# Mutating a nanobody against FlgA

The starting design was a nanobody modelled against FlgA, the flagellar basal body P-ring formation protein from Roseobacteraceae.

Target sequence: MIWRALLFLCLAYPAGAETIVAARTIRAHAIILPTDVTLSTAQMANGFGQAADVVGQEARVVLYAGRPILIDDIGPPAIVTRNQLVRVVFQGAGLSIATEARALERGAAGDRIRIMNLSSRATLFGQIQDDGTIKVHR

Starting nanobody: DVQLVESGGGLVQPGGSLRLSCAASESFFRLYVYAWYRQGPGEQRELVAVIGPSGSTNYADSVKGRFTISRDNAKNMVYLLMSNLRPEDTAVYYCNRNRRDPWGQGTQVTVSS

The predicted pose of the binder on its target:
């Protein structure tokens, strides 16, 4: 009799589909900590099913407490900050030219950001590389 | 420029299977969420499946239990295994870094009896 009740309590019932939600409001540009997230019983195709894909990411917008964390709302931590001096590489047509620019936007490796060429003051778009250089394809 | 190349589409009978591939060439591949999308005739592009950097997956209700998204970070590949295909799965399938990149040509999947 007693052992049946204990076995029943040890058997977890399957929960419904789950998604990661913010356990507290997370400011834009904050790095998401393990304590910032929890599971909810909702399911969302554009959400995350496990904390490992959310923890350590950067919030790209404010993430409100109790709301699902969506794939559009987070990304890799920035390696370039606004106003940072960056090396720019122009590549195309068999040419590779390097210059210096000011980043006009924050971003991570793989992000396309606006930059201002220091020499010409022209605004360009380029992609952040793993080493923080900006690649511009002509 | 990011370039994503979709392949593996074709003509298949209802109940059949296909495996789609998405080749990425970028060193930052393992940092990002990837997703498969599809667009049927006269329809808007819809999200089909998502995979996170550490392998968390999510699916649209219409494909849950029939489709499996996966990734190989060593080869910079994303896959979509489609099983038990239905005529309503007929579409051009696209892979993307969560809509962050230009859309490729996609790969046509046609399910016809």
């Amino acid at each position: 009799m007693i052992w049946r009740a204990l076995l029943f309590l040890c058997l977890a019932y399957p929960a419904g589909a789950e998604t990661i939600v913010a356990a507290r409001t997370i400011r834009a540009h904050a790095i998401i900590l393990p304590t910032d997230v929890t599971l909810s019983t909702a399911q969302m195709a554009n959400g995350f099913g496990q904390a490992a894909d959310v923890v350590g990411q950067e919030a790209r917008v404010v993430l409100y407490a109790g709301r699902p964390i969506l794939i559009d709302d987070i990304g890799p931590p920035a390696i370039v900050t606004r106003n940072q001096l960056v090396r720019v590489v122009f590549q195309g047509a068999g040419l590779s030219i390097a210059t210096e620019a000011r980043a006009l936007e924050r971003g991570a490796a793989g992000d396309r950001i606006r930059i201002m060429n220091l020499s010409s003051r022209a605004t360009l778009f380029g992609q952040i590389q793993d080493d923080g250089t900006i690649k511009v394809h002509r | 420029d990011v370039q994503l190349v979709e392949s593996g589409g074709g003509l298949v009978q209802p109940g059949g299977s296909l495996r789609l591939s998405c080749a990425a060439s970028e060193s930052f591949f393992r940092l990002y969420v990837y997703a498969w999308y599809r667009q049927g005739p006269g329809e808007q592009r819809e999200l089909v499946a998502v995979i996170g950097p550490s392998g968390s997956t999510n699916y649209a209700d219409s494909v849950k239990g029939r489709f499996t998204i996966s990734r190989d970070n060593a080869k910079n590949m994303v896959y979509l295994l489609m099983s038990n295909l239905r005529p309503e799965d007929t579409a051009v399938y696209y892979c993307n870094r969560n809509r962050r990149d230009p859309w490729g040509q996609g790969t046509q999947v046609t399910v016809s009896s």

Numbering runs sequentially along each chain and follows no antibody scheme. The nanobody sat mostly on target loops. In CDR1, F28 and Y32 lay against target A109 and G110, while V33 met target F48 and I71. CDR2 reached a short target helix containing A52 and D53, and CDR3 arginines paired with target D72 and D111.

All structures and binding changes here were computed, not measured. Each trial mutated the best design so far, called the parent sequence.

## Trial 1: S56->A and R99->S

Binder S56 had touched target Q50 and hydrogen-bonded through its backbone to target D53. Binder R99 had formed a salt bridge with target D72.

The pair was predicted to improve binding and became the parent sequence. A56 still touched Q50, S99 had no stable partner, and binder N98 lost its bond to D72. These losses do not explain the gain, though exposed salt bridges often barely repay the cost of shedding water.

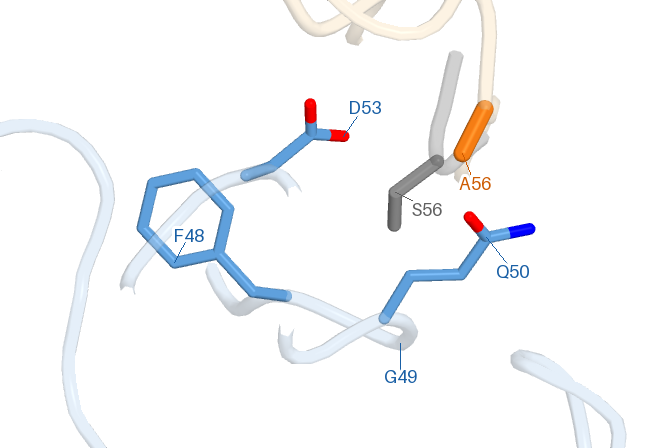
S56->A near target Q50 and D53, with the old side chain gray, the new one orange and target residues blue. Only one of the repeated predictions is pictured each time, with dashes for its possible hydrogen bonds; the text counts only contacts that most of the models share.

## Trial 2: P53->H and S54->D

In CDR2, P53 had rested against target D53, which binder S54 hydrogen-bonded through both backbone and side chain.

The variant came out far behind in the prediction and was dropped. It could not be placed reliably, but an aspartate beside target D53 would plausibly be repelled.

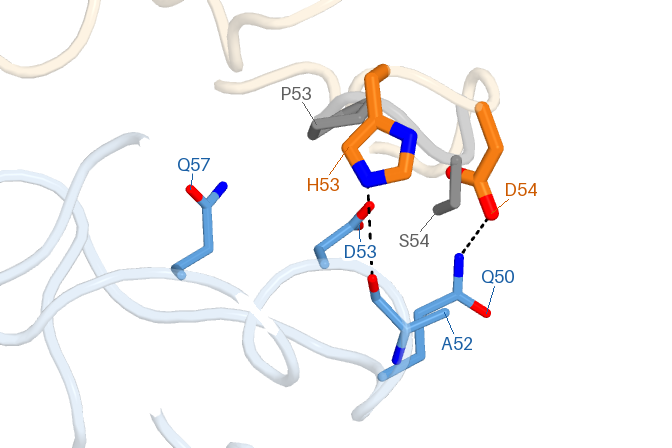
P53->H and S54->D near target Q50, A52, D53 and Q57.

## Trial 3: S54->H and N58->P

Binder S54 had bonded to target D53. Further along CDR2, N58 had touched target A45 and bonded to the target G47 backbone.

A large reduction in affinity was expected, so the parent sequence stayed. H54 kept the D53 bonds and added others to target Q50 and A52, but P58 lost the G47 bond and binder A56 left Q50. Proline cannot donate a hydrogen bond, and histidine may have crowded the loop.

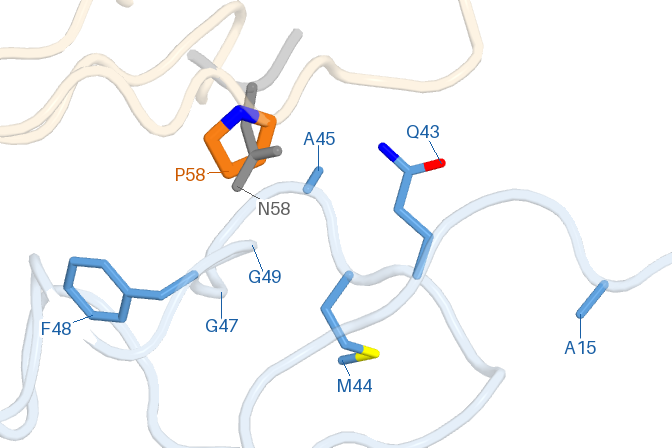
N58->P near target A45, G47 and F48.

## Trial 4: S54->N and R97->T

Binder S54 had engaged target D53, while R97 in CDR3 had bonded to the backbone of target G110.

These mutations were predicted to impair binding severely and were discarded. No dependable structure emerged. Threonine may be too short to reach G110, and asparagine may fit poorly against the helix.

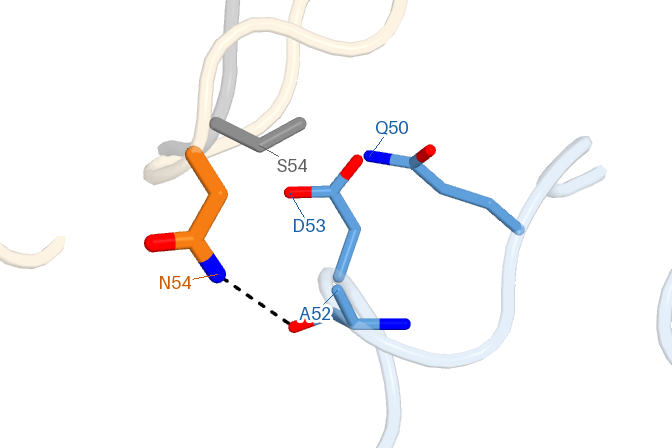
S54->N near target Q50, A52 and D53.

## Trial 5: P53->R and N98->G

Binder P53 had leaned on target D53, and N98 in CDR3 had bonded to the backbones of target I71 and I74.

This pair came out ahead in the prediction and was carried forward. R53 hydrogen-bonded to target A52 and D53 and lay against Q57, while G98 only grazed target I71 and D72. Either new helix bonds or relieved strain in CDR3 could account for the gain.

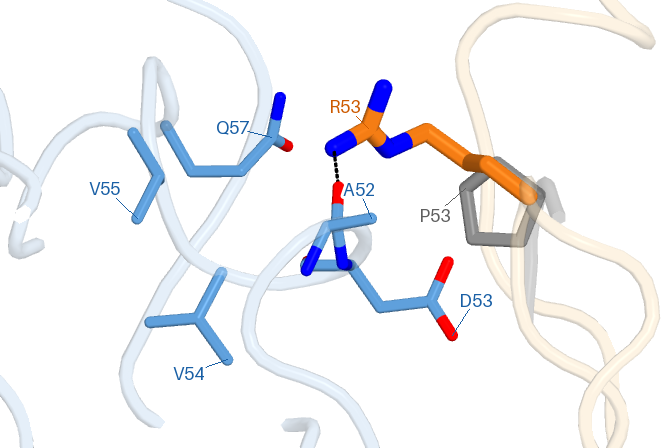
P53->R near target A52, D53 and Q57.

## Trial 6: Y32->F and G52->F

In CDR1, Y32 had rested on target P76 and bonded to target D111 and the A109 backbone. G52 in CDR2 had only brushed target D53.

The change was expected to reduce affinity and was not kept. F32 retained P76 but lost both hydrogen bonds. F52 reached target G47, F48, D53 and I71, while binder V33 lost F48 and binder R53 lost helix bonds. The missing hydroxyl or the added bulk may have outweighed new bonds elsewhere.

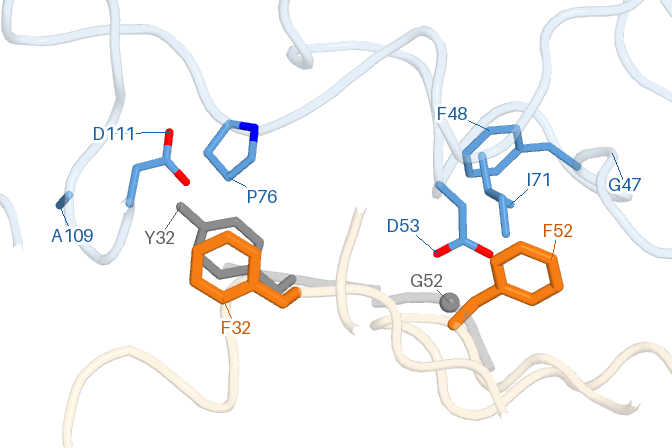
Y32->F and G52->F with target F48, D53, I71, P76, A109 and D111.

## Trial 7: L31->Y and Y32->K

Binder L31 had skimmed target Q57, P76 and A109, while its neighbour Y32 had engaged target P76, A109 and D111.

The prediction put this variant far behind, and it was set aside. Y31 remained peripheral, K32 found no lasting contact, and several outlying contacts vanished. Flexible lysine probably could not replace a ring lying against proline.

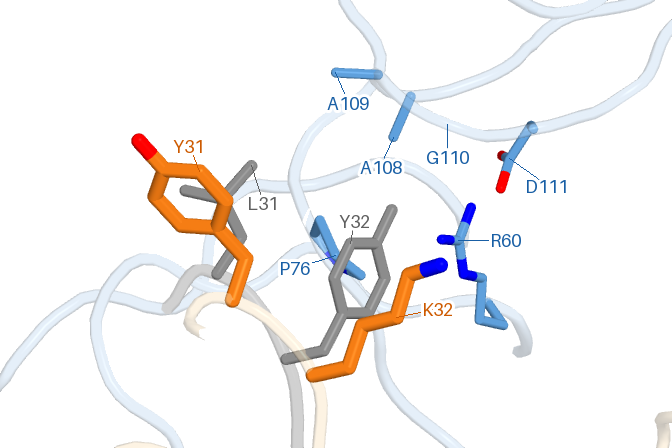
L31->Y and Y32->K near target P76, A109 and D111.

## Trial 8: F28->T and R53->P

F28 in CDR1 had covered target A109, G110, Q127, Q129 and D130. Binder R53 had bonded to the target helix and touched Q57.

Predicted binding was essentially unchanged, and the parent sequence remained. T28 kept only A109 and G110, and P53 rested on target D53. Unless opposing effects cancelled, neither large side chain was essential.

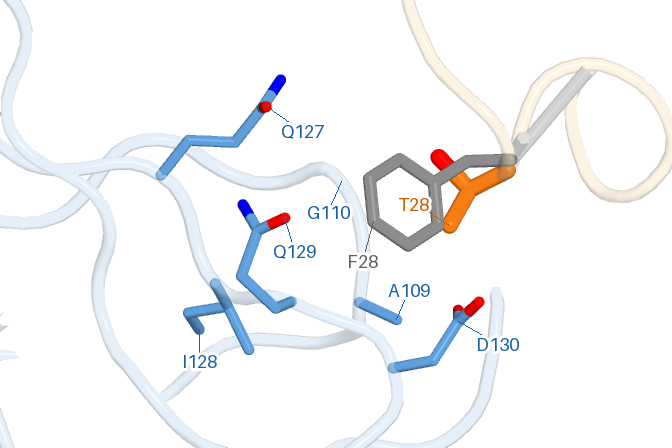
F28->T near target A109, G110, Q127 and D130.

## Trial 9: S54->R and A56->N

Within CDR2, S54 had bonded to target D53 and A56 had touched target Q50.

The pair was predicted to impair binding and was dropped. N56 bonded to Q50 and D53, but R54 merely touched target A52, and binder R53 lost its backbone bond to D53. At position 54, opposite charge apparently could not substitute for serine's close fit.

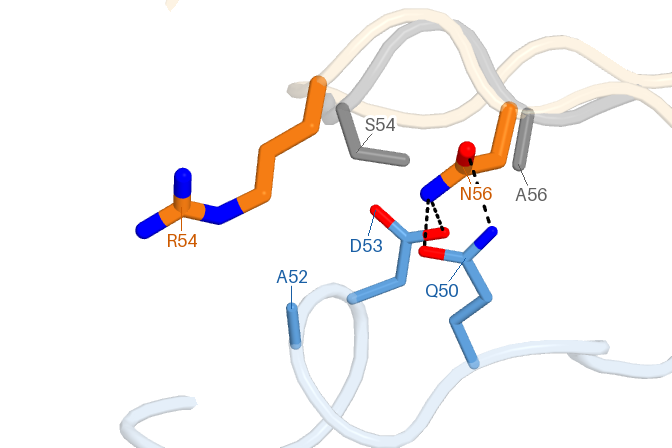
S54->R and A56->N near target Q50, A52 and D53.

## Trial 10: E26->L and S54->T

E26 in CDR1 had hydrogen-bonded to target Q127, and binder S54 to target D53.

The variant came out about level in the prediction and was not adopted. L26 made no consistent contact, while T54 preserved the D53 bonds and touched target A52. A small hydroxyl side chain seemed sufficient there, and the Q127 bond looked dispensable.

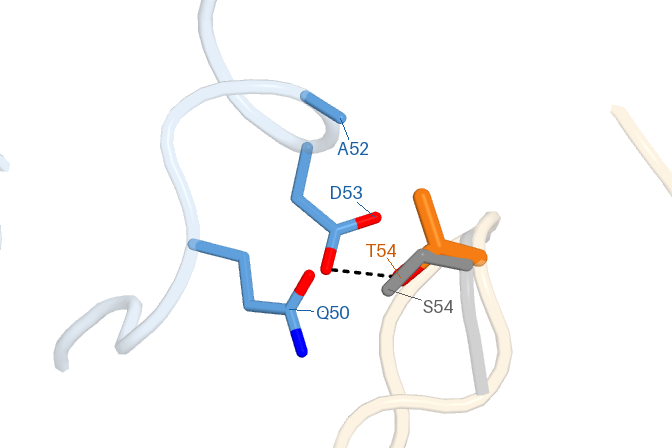
S54->T near target Q50, A52 and D53.

## Trial 11: G52->A and R100->K

Binder G52 had grazed target D53. R100 in CDR3 had bonded to the target D72 backbone and lain against the similarly charged target R60.

Expected affinity hardly moved, leaving the parent sequence in place. A52 touched D53, and K100 formed a salt bridge with target E105. Contacts lost at binder R53 and A56 may have offset these gains.

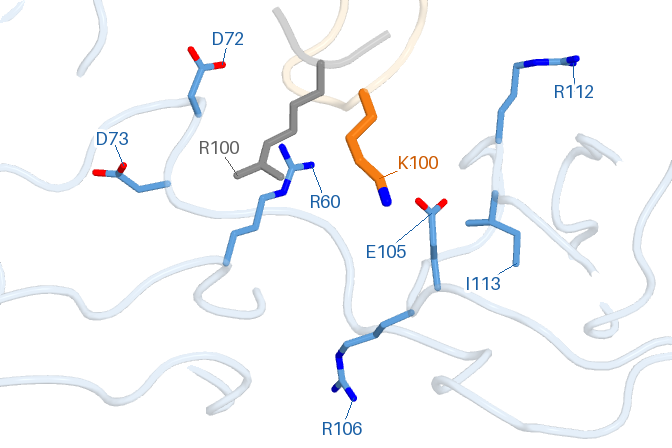
R100->K near target R60, D72 and E105.

## Trial 12: F28->I and R53->H

Binder F28 had spanned the target patch around G110 and Q127, and binder R53 had engaged target A52, D53 and Q57.

The prediction showed no clear difference, so neither mutation was kept. I28 held A109 and G110, while H53 kept Q57 and a backbone bond to D53. This tolerance of histidine suggests that S54->D was the greater problem in trial 2.

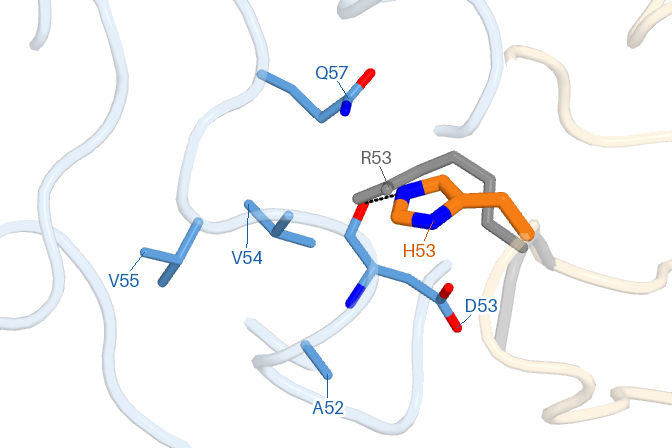
R53->H near target A52, D53 and Q57.

## Trial 13: F28->T and V33->L

In CDR1, F28 had covered the target patch around G110 and Q127, and V33 had touched target F48.

Together the mutations were expected to enhance affinity, and both entered the parent sequence. T28 kept target A109 and G110, and L33 reached target I71 as well as F48, although binder Y32 lost its bond to target D111. Since F28->T had appeared in a neutral pair, leucine filling the hydrophobic patch is the likelier cause, though it was never tested alone.

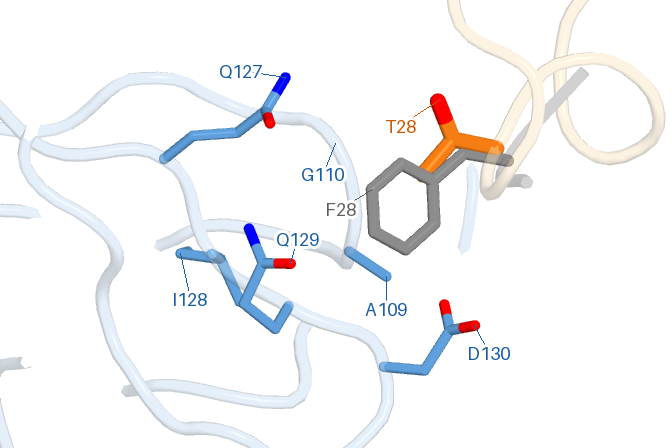
F28->T beside target A109, G110, Q127 and D130.

## Trial 14: Y32->N and S54->Q

Binder Y32 had lain on target P76 and bonded to the target A109 backbone, while binder S54 had held target D53.

Binding was predicted to be greatly impaired, and the variant was discarded. With no trustworthy placement, the cause is uncertain, but losing the ring and enlarging position 54 both echo earlier setbacks.

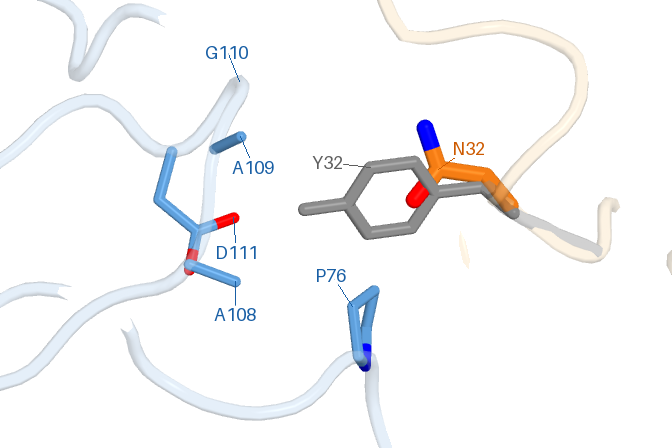
Y32->N near target P76, A109 and D111.

## Trial 15: G98->Y and S99->K

In CDR3, G98 had lightly touched target I71 and D72, and S99 had by now formed backbone and side-chain bonds to D72.

This pair fell far behind in the prediction and was not retained. Y98 touched I71 and bonded to D72, and K99 formed a salt bridge with D72. However, the nanobody shifted, separating its T28 from target G110 and its framework L47 from target A45 and N46. The added bulk probably disturbed the wider fit.

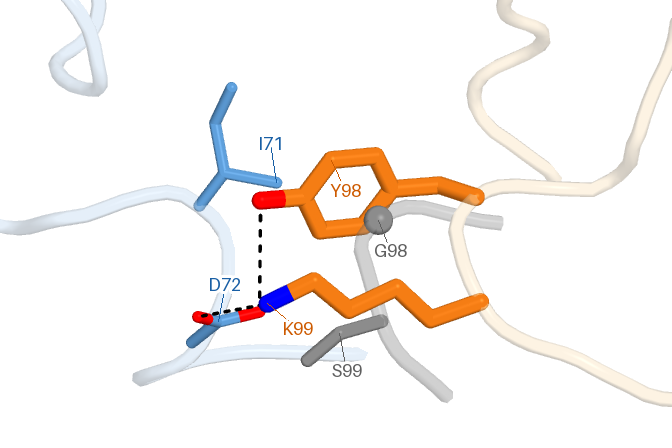
G98->Y and S99->K near target I71 and D72.

## The final design

The best design came from trial 13 and was far ahead of the start in the prediction, with a confidently modelled interface. It carried F28->T, V33->L, P53->R, S56->A, N98->G and R99->S.

Final nanobody: DVQLVESGGGLVQPGGSLRLSCAASESTFRLYLYAWYRQGPGEQRELVAVIGRSGATNYADSVKGRFTISRDNAKNMVYLLMSNLRPEDTAVYYCNRGSRDPWGQGTQVTVSS

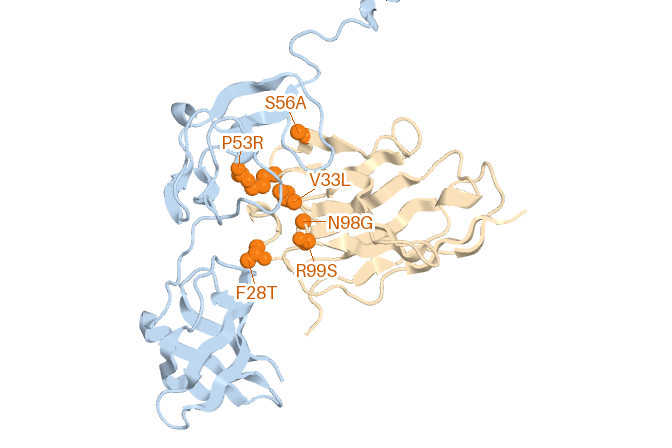
The final complex, with FlgA pale blue, the nanobody pale orange and side chains that differ from the start as orange spheres.

## What FlgA wants from a binder

Because mutations came in pairs, preferences at single positions are inferences. In CDR1, the predictions favor tyrosine at 32 against target P76 and A109, and leucine at 33 against target F48 and I71. In CDR2, they favor serine or threonine at 54 to bond with target D53, small residues at 52 and 56, and asparagine at 58 for the target G47 backbone. In CDR3, they favor arginine at 97 reaching target G110, followed by compact glycine and serine beside target I71 and D72. Binder positions 26, 28, 53 and 100 appeared more forgiving.

The predictions argue against larger or charged residues at binder position 54, replacing Y32, proline at 58, and aromatic bulk at 52 or 98. New local contacts tended to bring no predicted benefit when they displaced those the rest of the nanobody already made.